Substitutions in a nanobody against an RNase H-like domain protein

The starting design was a nanobody (VHH) of 115 residues, modelled against the strands of a reverse transcriptase RNase H-like domain-containing protein from Durocryptodira. All structures and binding effects described here were computed, and none was measured in an experiment.

The target, possibly a single domain of that protein: MSLRPPNYSKPFHLFVHERGGIASGVLTQLSGPHHFPLAFYSQQIDPVAQETPSCTRTLAAAALLITKAKSLTLGHFTTVWTSHALVNFCGNK

The starting nanobody: QVQLQESGGGLVQAGGSLRLSCAVSGISVSDLSFYWYRQAPGKQRELVAIIFIQGAIGYADSAKGRFTISRDNTKNTVYLQMDNLKPEDTAVYYCNADDPYNDYWGQGTQVTVSS

Structure prediction before any mutation:
């Protein structure tokens, strides 16, 4: 498993998963049809957020990992993906 | 009905390799994200590896460089290839998937690594 340096002419993709208060994610860019990893993240979410429902915890995890990824993305456009769709589950707010 | 069944566990000497399989029924392996978790006696269950629907893959720090998650759409199976096994990898390994409404777990397969 090899990490690649960022290519700032291409958009970033951040995949996020949360379970048990632990945010896990991978920052990637596409090379052809394949996502190649740039970085892996694992971080405990804020203790207050840990006491919230799963949907809210996943949003907190995404926000946390977006911030951690900024050291590599440098503010370039990043599409965020979660392990399942949250929009209808979270009530559209 | 989605069902997950792990196999491939066993006893192996340190430095050895095992490949775990998670046979999936009731849905295609390309339609959900899949996770491998493990739990050693007296410890909390921990994420080992994840493969997202889109094919992105992530690993826990303890698994990086030694474990490889993959899926095979033809056999409808998710795999965890475990190389350079260490005694601290001894645990029950679980295959897991979820959707917004359900959390699917296999029964687990025991991996024991002797020194």
């Amino acid at each position: 498993m090899s990490l690649r340096p960022p290519n700032y002419s291409k958009p970033f993709h951040l995949f996020v998963h949360e379970r048990g208060g632990i945010a896990s994610g991978v920052l990637t860019q596409l090379s052809g049809p394949h996502h190649f990893p740039l970085a892996f993240y694992s971080q405990q979410i804020d203790p207050v957020a840990q006491e919230t429902p799963s949907c809210t915890r996943t949003l907190a995890a995404a926000a946390l990992l977006i911030t951690k990824a900024k050291s590599l993305t440098l503010g370039h456009f990043t599409t965020v993906w979660t392990s399942h769709a949250l929009v209808n589950f979270c009530g559209n707010k | 009905q989605v069902q997950l069944q792990e196999s491939g566990g066993g006893l192996v000497q340190a430095g050895g390799s095992l490949r775990l399989s998670c046979a999936v029924s009731g849905i295609s392996v390309s339609d959900l994200s899949f996770y491998w978790y493990r739990q050693a006696p007296g410890k909390q269950r921990e994420l080992v590896a994840i493969i997202f629907i889109q094919g992105a893959i992530g690993y826990a720090d303890s698994a990086k460089g030694r474990f490889t998650i993959s899926r095979d759409n033809t056999k409808n199976t998710v795999y965890l290839q475990m190389d350079n096994l260490k005694p601290e990898d001894t645990a029950v390994y679980y295959c897991n998937a979820d959707d917004p409404y359900n959390d699917y777990w296999g029964q687990g397969t025991q991996v024991t690594v002797s020194s």

Residues are numbered sequentially along each chain, without an antibody numbering scheme. The binder's CDR2 covered a largely nonpolar patch, with Phe52, Gln54 and Ala56 gathered around target Phe15. Binder Tyr35, Tyr37 and Ile50 met target His17. Further along the same strand, target Arg19 formed salt bridges with Asp98 and Asp103 of CDR3 and lay against Tyr37 and Trp105 of the binder's framework. Each variant was made from, and compared with, the best design so far, called the incumbent.

1. The A56P variant of the binder lost predicted affinity. Ala56 in CDR2 had rested against target Phe15 and His35, and with proline there the binder could not be placed reliably. Proline restricts the backbone and removes its amide hydrogen, which may have distorted the loop. The starting design remained the incumbent.

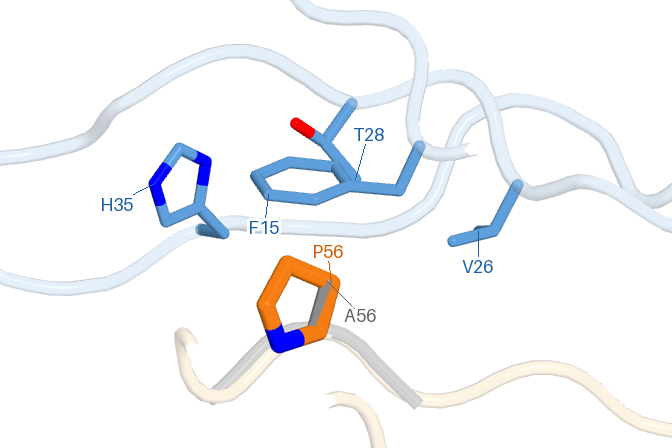
The A56P substitution, with the old side chain in gray, the new one in orange, and target Phe15, Val26, Thr28 and His35 in blue. The close-ups each come from a single predicted structure, whose polar contacts are dashed; only those that persist from model to model count as bonds in the text.

2. Per the model, Y35W probably lowered affinity for the target. Tyr35 in CDR1 had lain against target His17 and hydrogen-bonded to target Ser83. The variant gave no dependable binding geometry, perhaps because tryptophan is bulkier and lacks the hydroxyl. Tyrosine stayed.

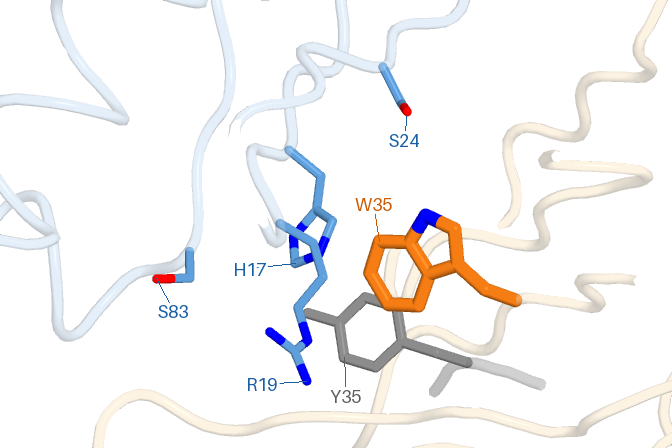
Y35W beside target His17, Arg19, Ser24 and Ser83.

3. Scoring D103E suggested better binding to the target, and this variant became the incumbent. Glu103 in CDR3 kept the salt bridge to target Arg19 and also lay against that residue, plausibly because an extra methylene gave the same charge more reach. Elsewhere, binder Asp98 gained a hydrogen bond to target Ser83, while binder Tyr37 lost its hydrogen bond to Arg19. Binder Lys64 and Pro100 also parted from target Phe40 and His84, respectively.

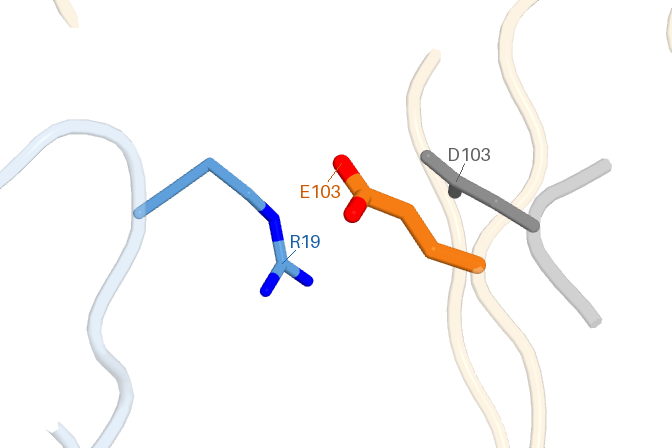
D103E with target Arg19.

4. Following Y35G, the complex was predicted to be less stable, and the substitution was dropped. In the incumbent, binder Tyr35 had both pressed against target His17 and hydrogen-bonded to it. Glycine has no side chain to do either, and the variant's placement was uncertain. Since tryptophan had also fared worse, the site seemed to suit the particular size and chemistry of tyrosine.

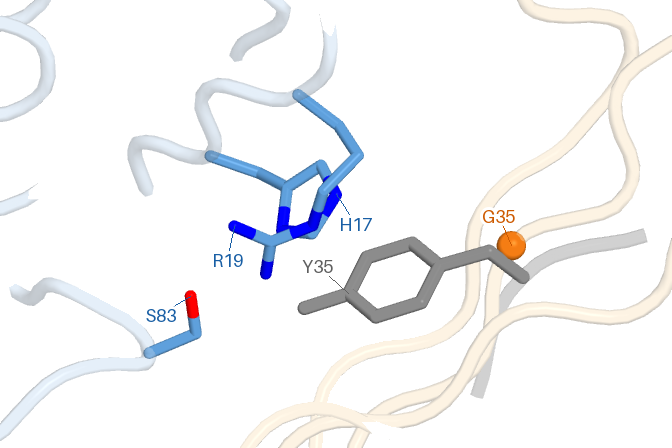
Y35G near target His17, Arg19 and Ser83.

5. Upon F52L, the complex was expected to form far less readily. The ring of binder Phe52 had spanned target Phe15, Val16, His17 and Val26, and no trustworthy arrangement emerged with leucine. Leucine is nonpolar too, so hydrophobicity alone apparently could not replace a broad, flat ring. The incumbent stood.

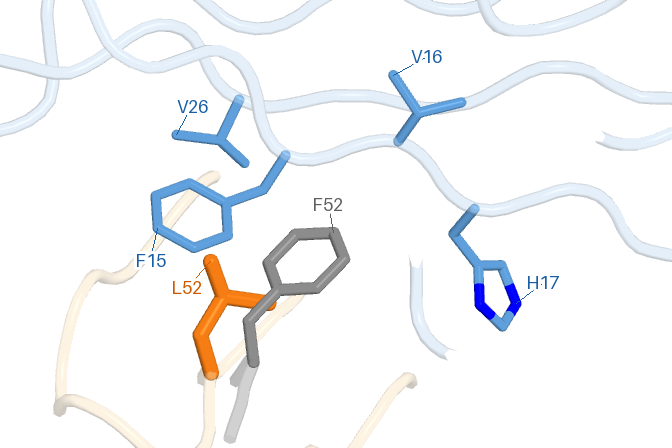
F52L among target Phe15, Val16, His17 and Val26.

6. The F52V variant also lost a great deal of predicted affinity and was set aside. Its position on the target could not be settled. Valine is shorter still and branches close to the backbone, so it probably could not reach across the surface that binder Phe52 had covered.

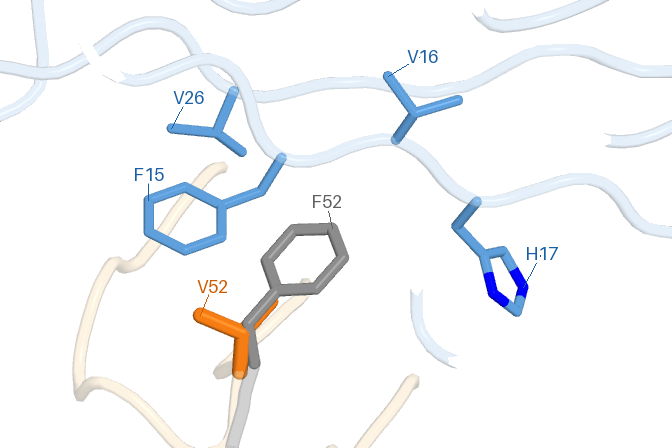
F52V with target Phe15, Val16, His17 and Val26.

7. Per the model, Q54F probably lowered affinity sharply. Gln54 in CDR2 had leaned on target Phe15, but the variant yielded no reliable complex. Although aromatic rings often pair well, a rigid ring may not have fitted this part of the loop. Glutamine was retained.

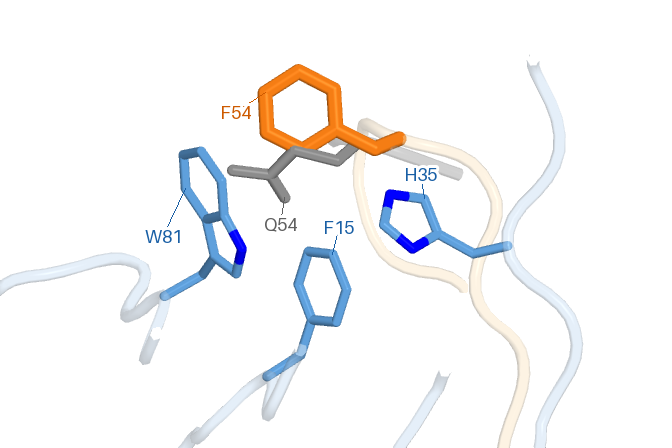
Q54F near target Phe15, His35 and Trp81.

8. Scoring Y101L suggested essentially unchanged binding. Tyr101 in CDR3 had touched Asn88 and Phe89 on a target helix, whereas leucine reached only Asn88. The contact with Phe89 therefore seemed to contribute little. With no clear gain, the incumbent kept its tyrosine.

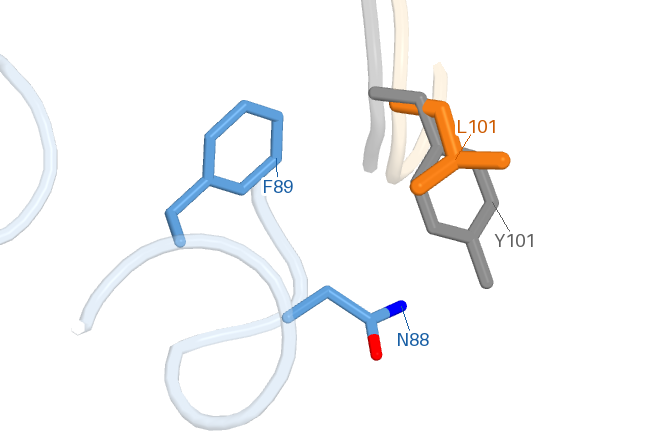
Y101L beside target Asn88 and Phe89.

9. Following D98N, the modelled complex was far less stable. Binder Asp98 had made a salt bridge to target Arg19 and a hydrogen bond to target Ser83, and the variant could not be positioned with confidence. Asparagine has nearly the same shape but is neutral, which suggested that the carboxylate mattered in this design. Aspartate stayed.

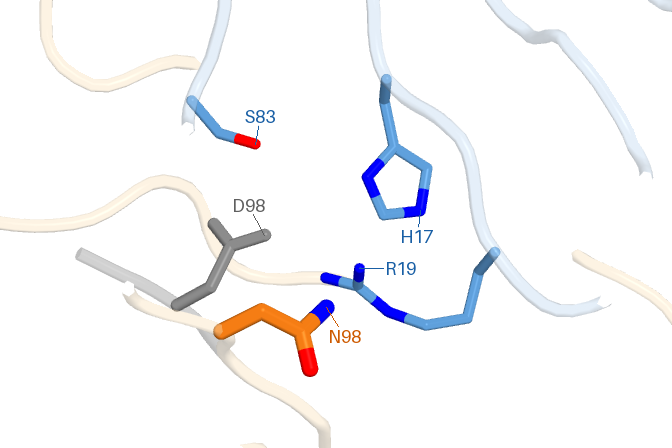
The D98N variant laid onto the earlier design's pose, with target His17, Arg19 and Ser83.

10. Upon D98L, the complex was predicted to form much less readily, and the incumbent again stood. Leucine could supply neither the salt bridge nor the hydrogen bond of binder Asp98, and the binding geometry was unresolved. Both a polar and a nonpolar replacement had now fared badly, consistent with a preference for negative charge.

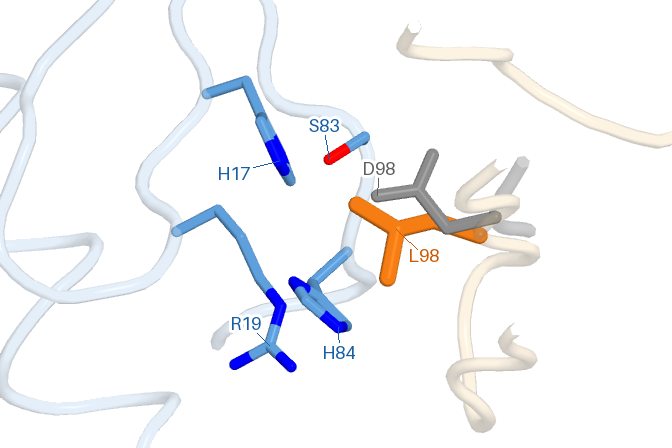
D98L near target His17, Arg19, Ser83 and His84.

11. The S33N variant gained predicted affinity and became the incumbent, carrying D103E with it. Ser33 in CDR1 had made no persistent contact with the target, and asparagine only grazed target Ser83. Binder Tyr101 also picked up a contact with target Ala85. These small changes did not clearly explain the gain.

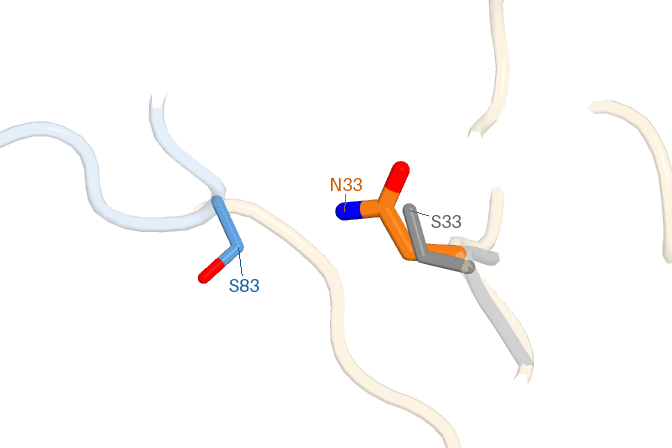
S33N next to target Ser83.

12. Per the model, F52W probably reduced affinity, so phenylalanine was kept. Tryptophan still met target Phe15 and Val16, but exchanged His17 for Gly25 and Val26. Binder Lys64 regained target Phe40, while CDR3 lost the hydrogen bond to target Ser83, the contact with Ala85 and the close packing of its Glu103 against Arg19. The larger ring may have shifted the whole binder. With leucine and valine also disfavored, phenylalanine appeared to be the closest fit.

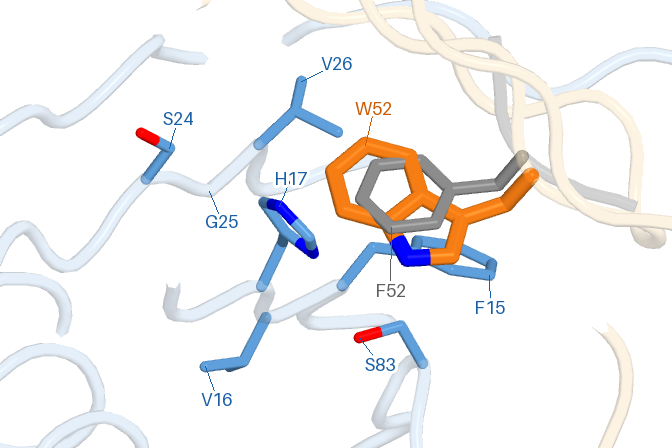
F52W among target Phe15, Val16, His17, Gly25 and Val26.

13. Scoring G58F suggested better binding, and it joined S33N and D103E in a new incumbent. Gly58 in CDR2 had only brushed target Val26 and Phe40, whereas phenylalanine lay against both and against Ser24 and Gly25. The ring probably filled vacant space over the strands. Binder Tyr37 recovered its hydrogen bond to target Arg19, and binder Lys64 met target Phe40. The gain came even though binder Asp98 lost its salt bridge and hydrogen bond, and binder Tyr101 left target Ala85.

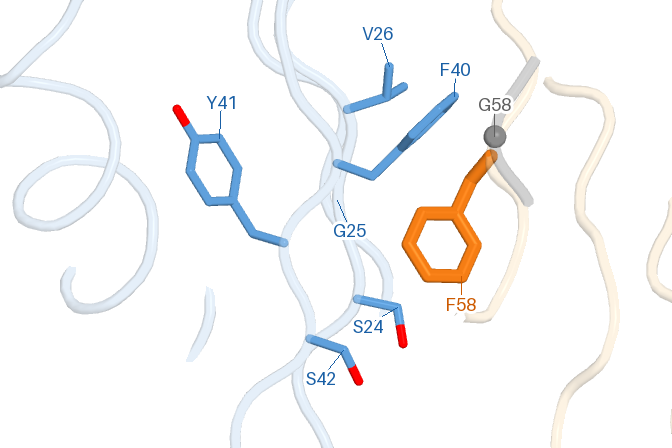
G58F with target Ser24, Gly25, Val26, Phe40, Tyr41 and Ser42.

14. Following F58W, the computed complex was far less stable. Binder Phe58 had fitted against target Ser24, Gly25, Val26 and Phe40, but tryptophan gave no credible placement. The space that accepted a single ring was probably too small for a fused pair. Phe58 was carried forward.

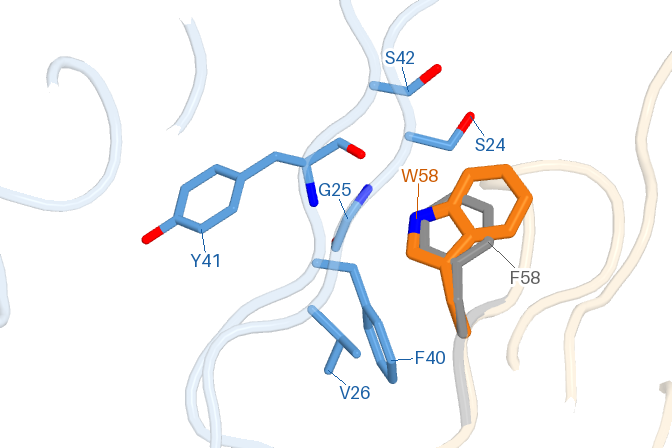
The F58W variant laid onto the earlier design's pose, with target Ser24, Gly25, Val26 and Phe40.

15. Upon Q54L, the complex was expected to form about as readily as before, and the incumbent was unchanged. Leucine touched target Phe15 and Trp81 just as binder Gln54 had, so the amide seemed dispensable. The large loss with phenylalanine, though seen in an earlier design, was thus more likely a matter of bulk or shape than of polarity.

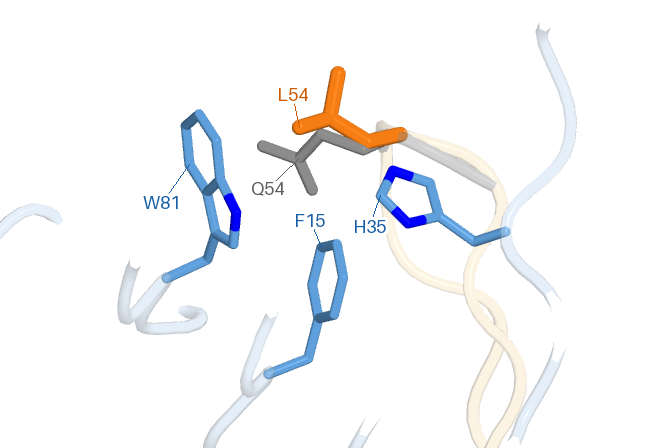
Q54L beside target Phe15, His35 and Trp81.

16. The E103Q variant lost much of its predicted affinity and was discarded. The salt bridge from binder Glu103 to target Arg19 became a hydrogen bond from a neutral amide. Binder Asp98 resumed its own salt bridge to Arg19, evidently without making up the difference. Because glutamine closely matches glutamate in size, the missing charge was the likely cause.

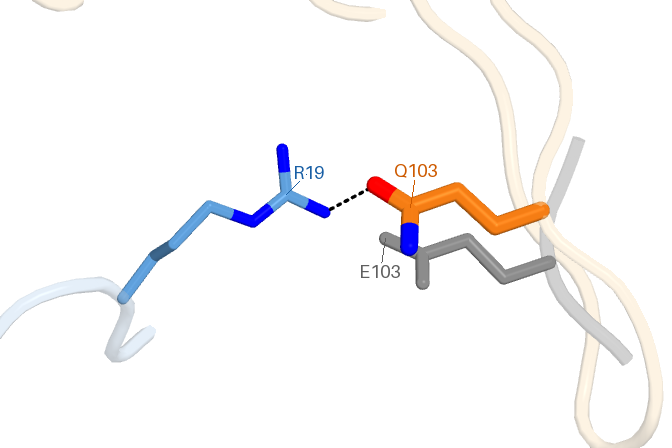
E103Q with target Arg19.

17. Per the model, P100E probably lowered affinity by a wide margin. Pro100 in CDR3 had rested on target Phe89, whereas glutamate made only glancing contact with target His84 and Ala85. The salt bridge from binder Asp98 to target Arg19 returned here too. Removing proline may have cost both a nonpolar contact and the stiffness of the loop, and the substitution was not kept.

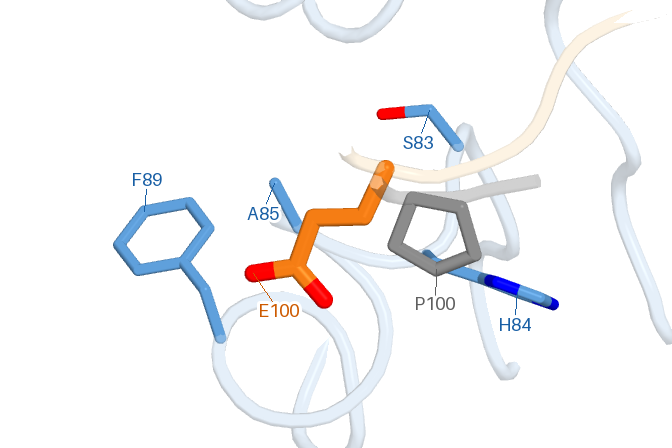
P100E near target Ser83, His84, Ala85 and Phe89.

The best design overall was variant 13, which combined S33N, G58F and D103E. It was predicted to bind far better than the starting design, and its interface was modelled with confidence.

The final nanobody: QVQLQESGGGLVQAGGSLRLSCAVSGISVSDLNFYWYRQAPGKQRELVAIIFIQGAIFYADSAKGRFTISRDNTKNTVYLQMDNLKPEDTAVYYCNADDPYNEYWGQGTQVTVSS

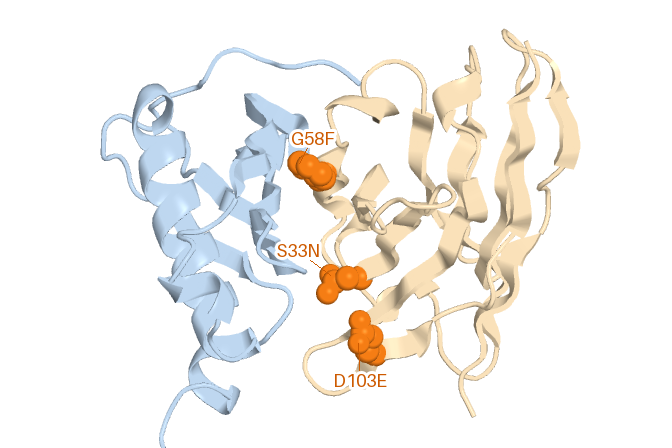
The whole final complex, with the target in pale blue, the binder in pale orange, and the side chains introduced by S33N, G58F and D103E as orange spheres.

Against the target's strands, the predictions favored aromatic side chains of closely matched size. These were binder Phe52 over target Phe15, Val16 and His17, binder Phe58 over target Ser24 to Val26 and Phe40, and binder Tyr35 at target His17. Tryptophan was disfavored at all three positions, as were the smaller residues examined there. Beside target Phe15, binder position 54 accepted glutamine or leucine but not phenylalanine, and position 56 did better with alanine than with proline.

Near target Arg19, the predictions favored negative charge, best supplied by glutamate at binder position 103. Binder Asp98 was also preferred to neutral replacements, although it was tested before its salt bridge dropped out of the incumbent. Proline did far better than glutamate at binder position 100, so the preference for acids did not extend across CDR3. Asparagine was favored at binder position 33 for unclear reasons, and position 101 tolerated leucine. The main changes to avoid, by these predictions, were neutralizing the acids near Arg19, resizing the well-fitted rings, and putting a charge in place of the proline that met target Phe89.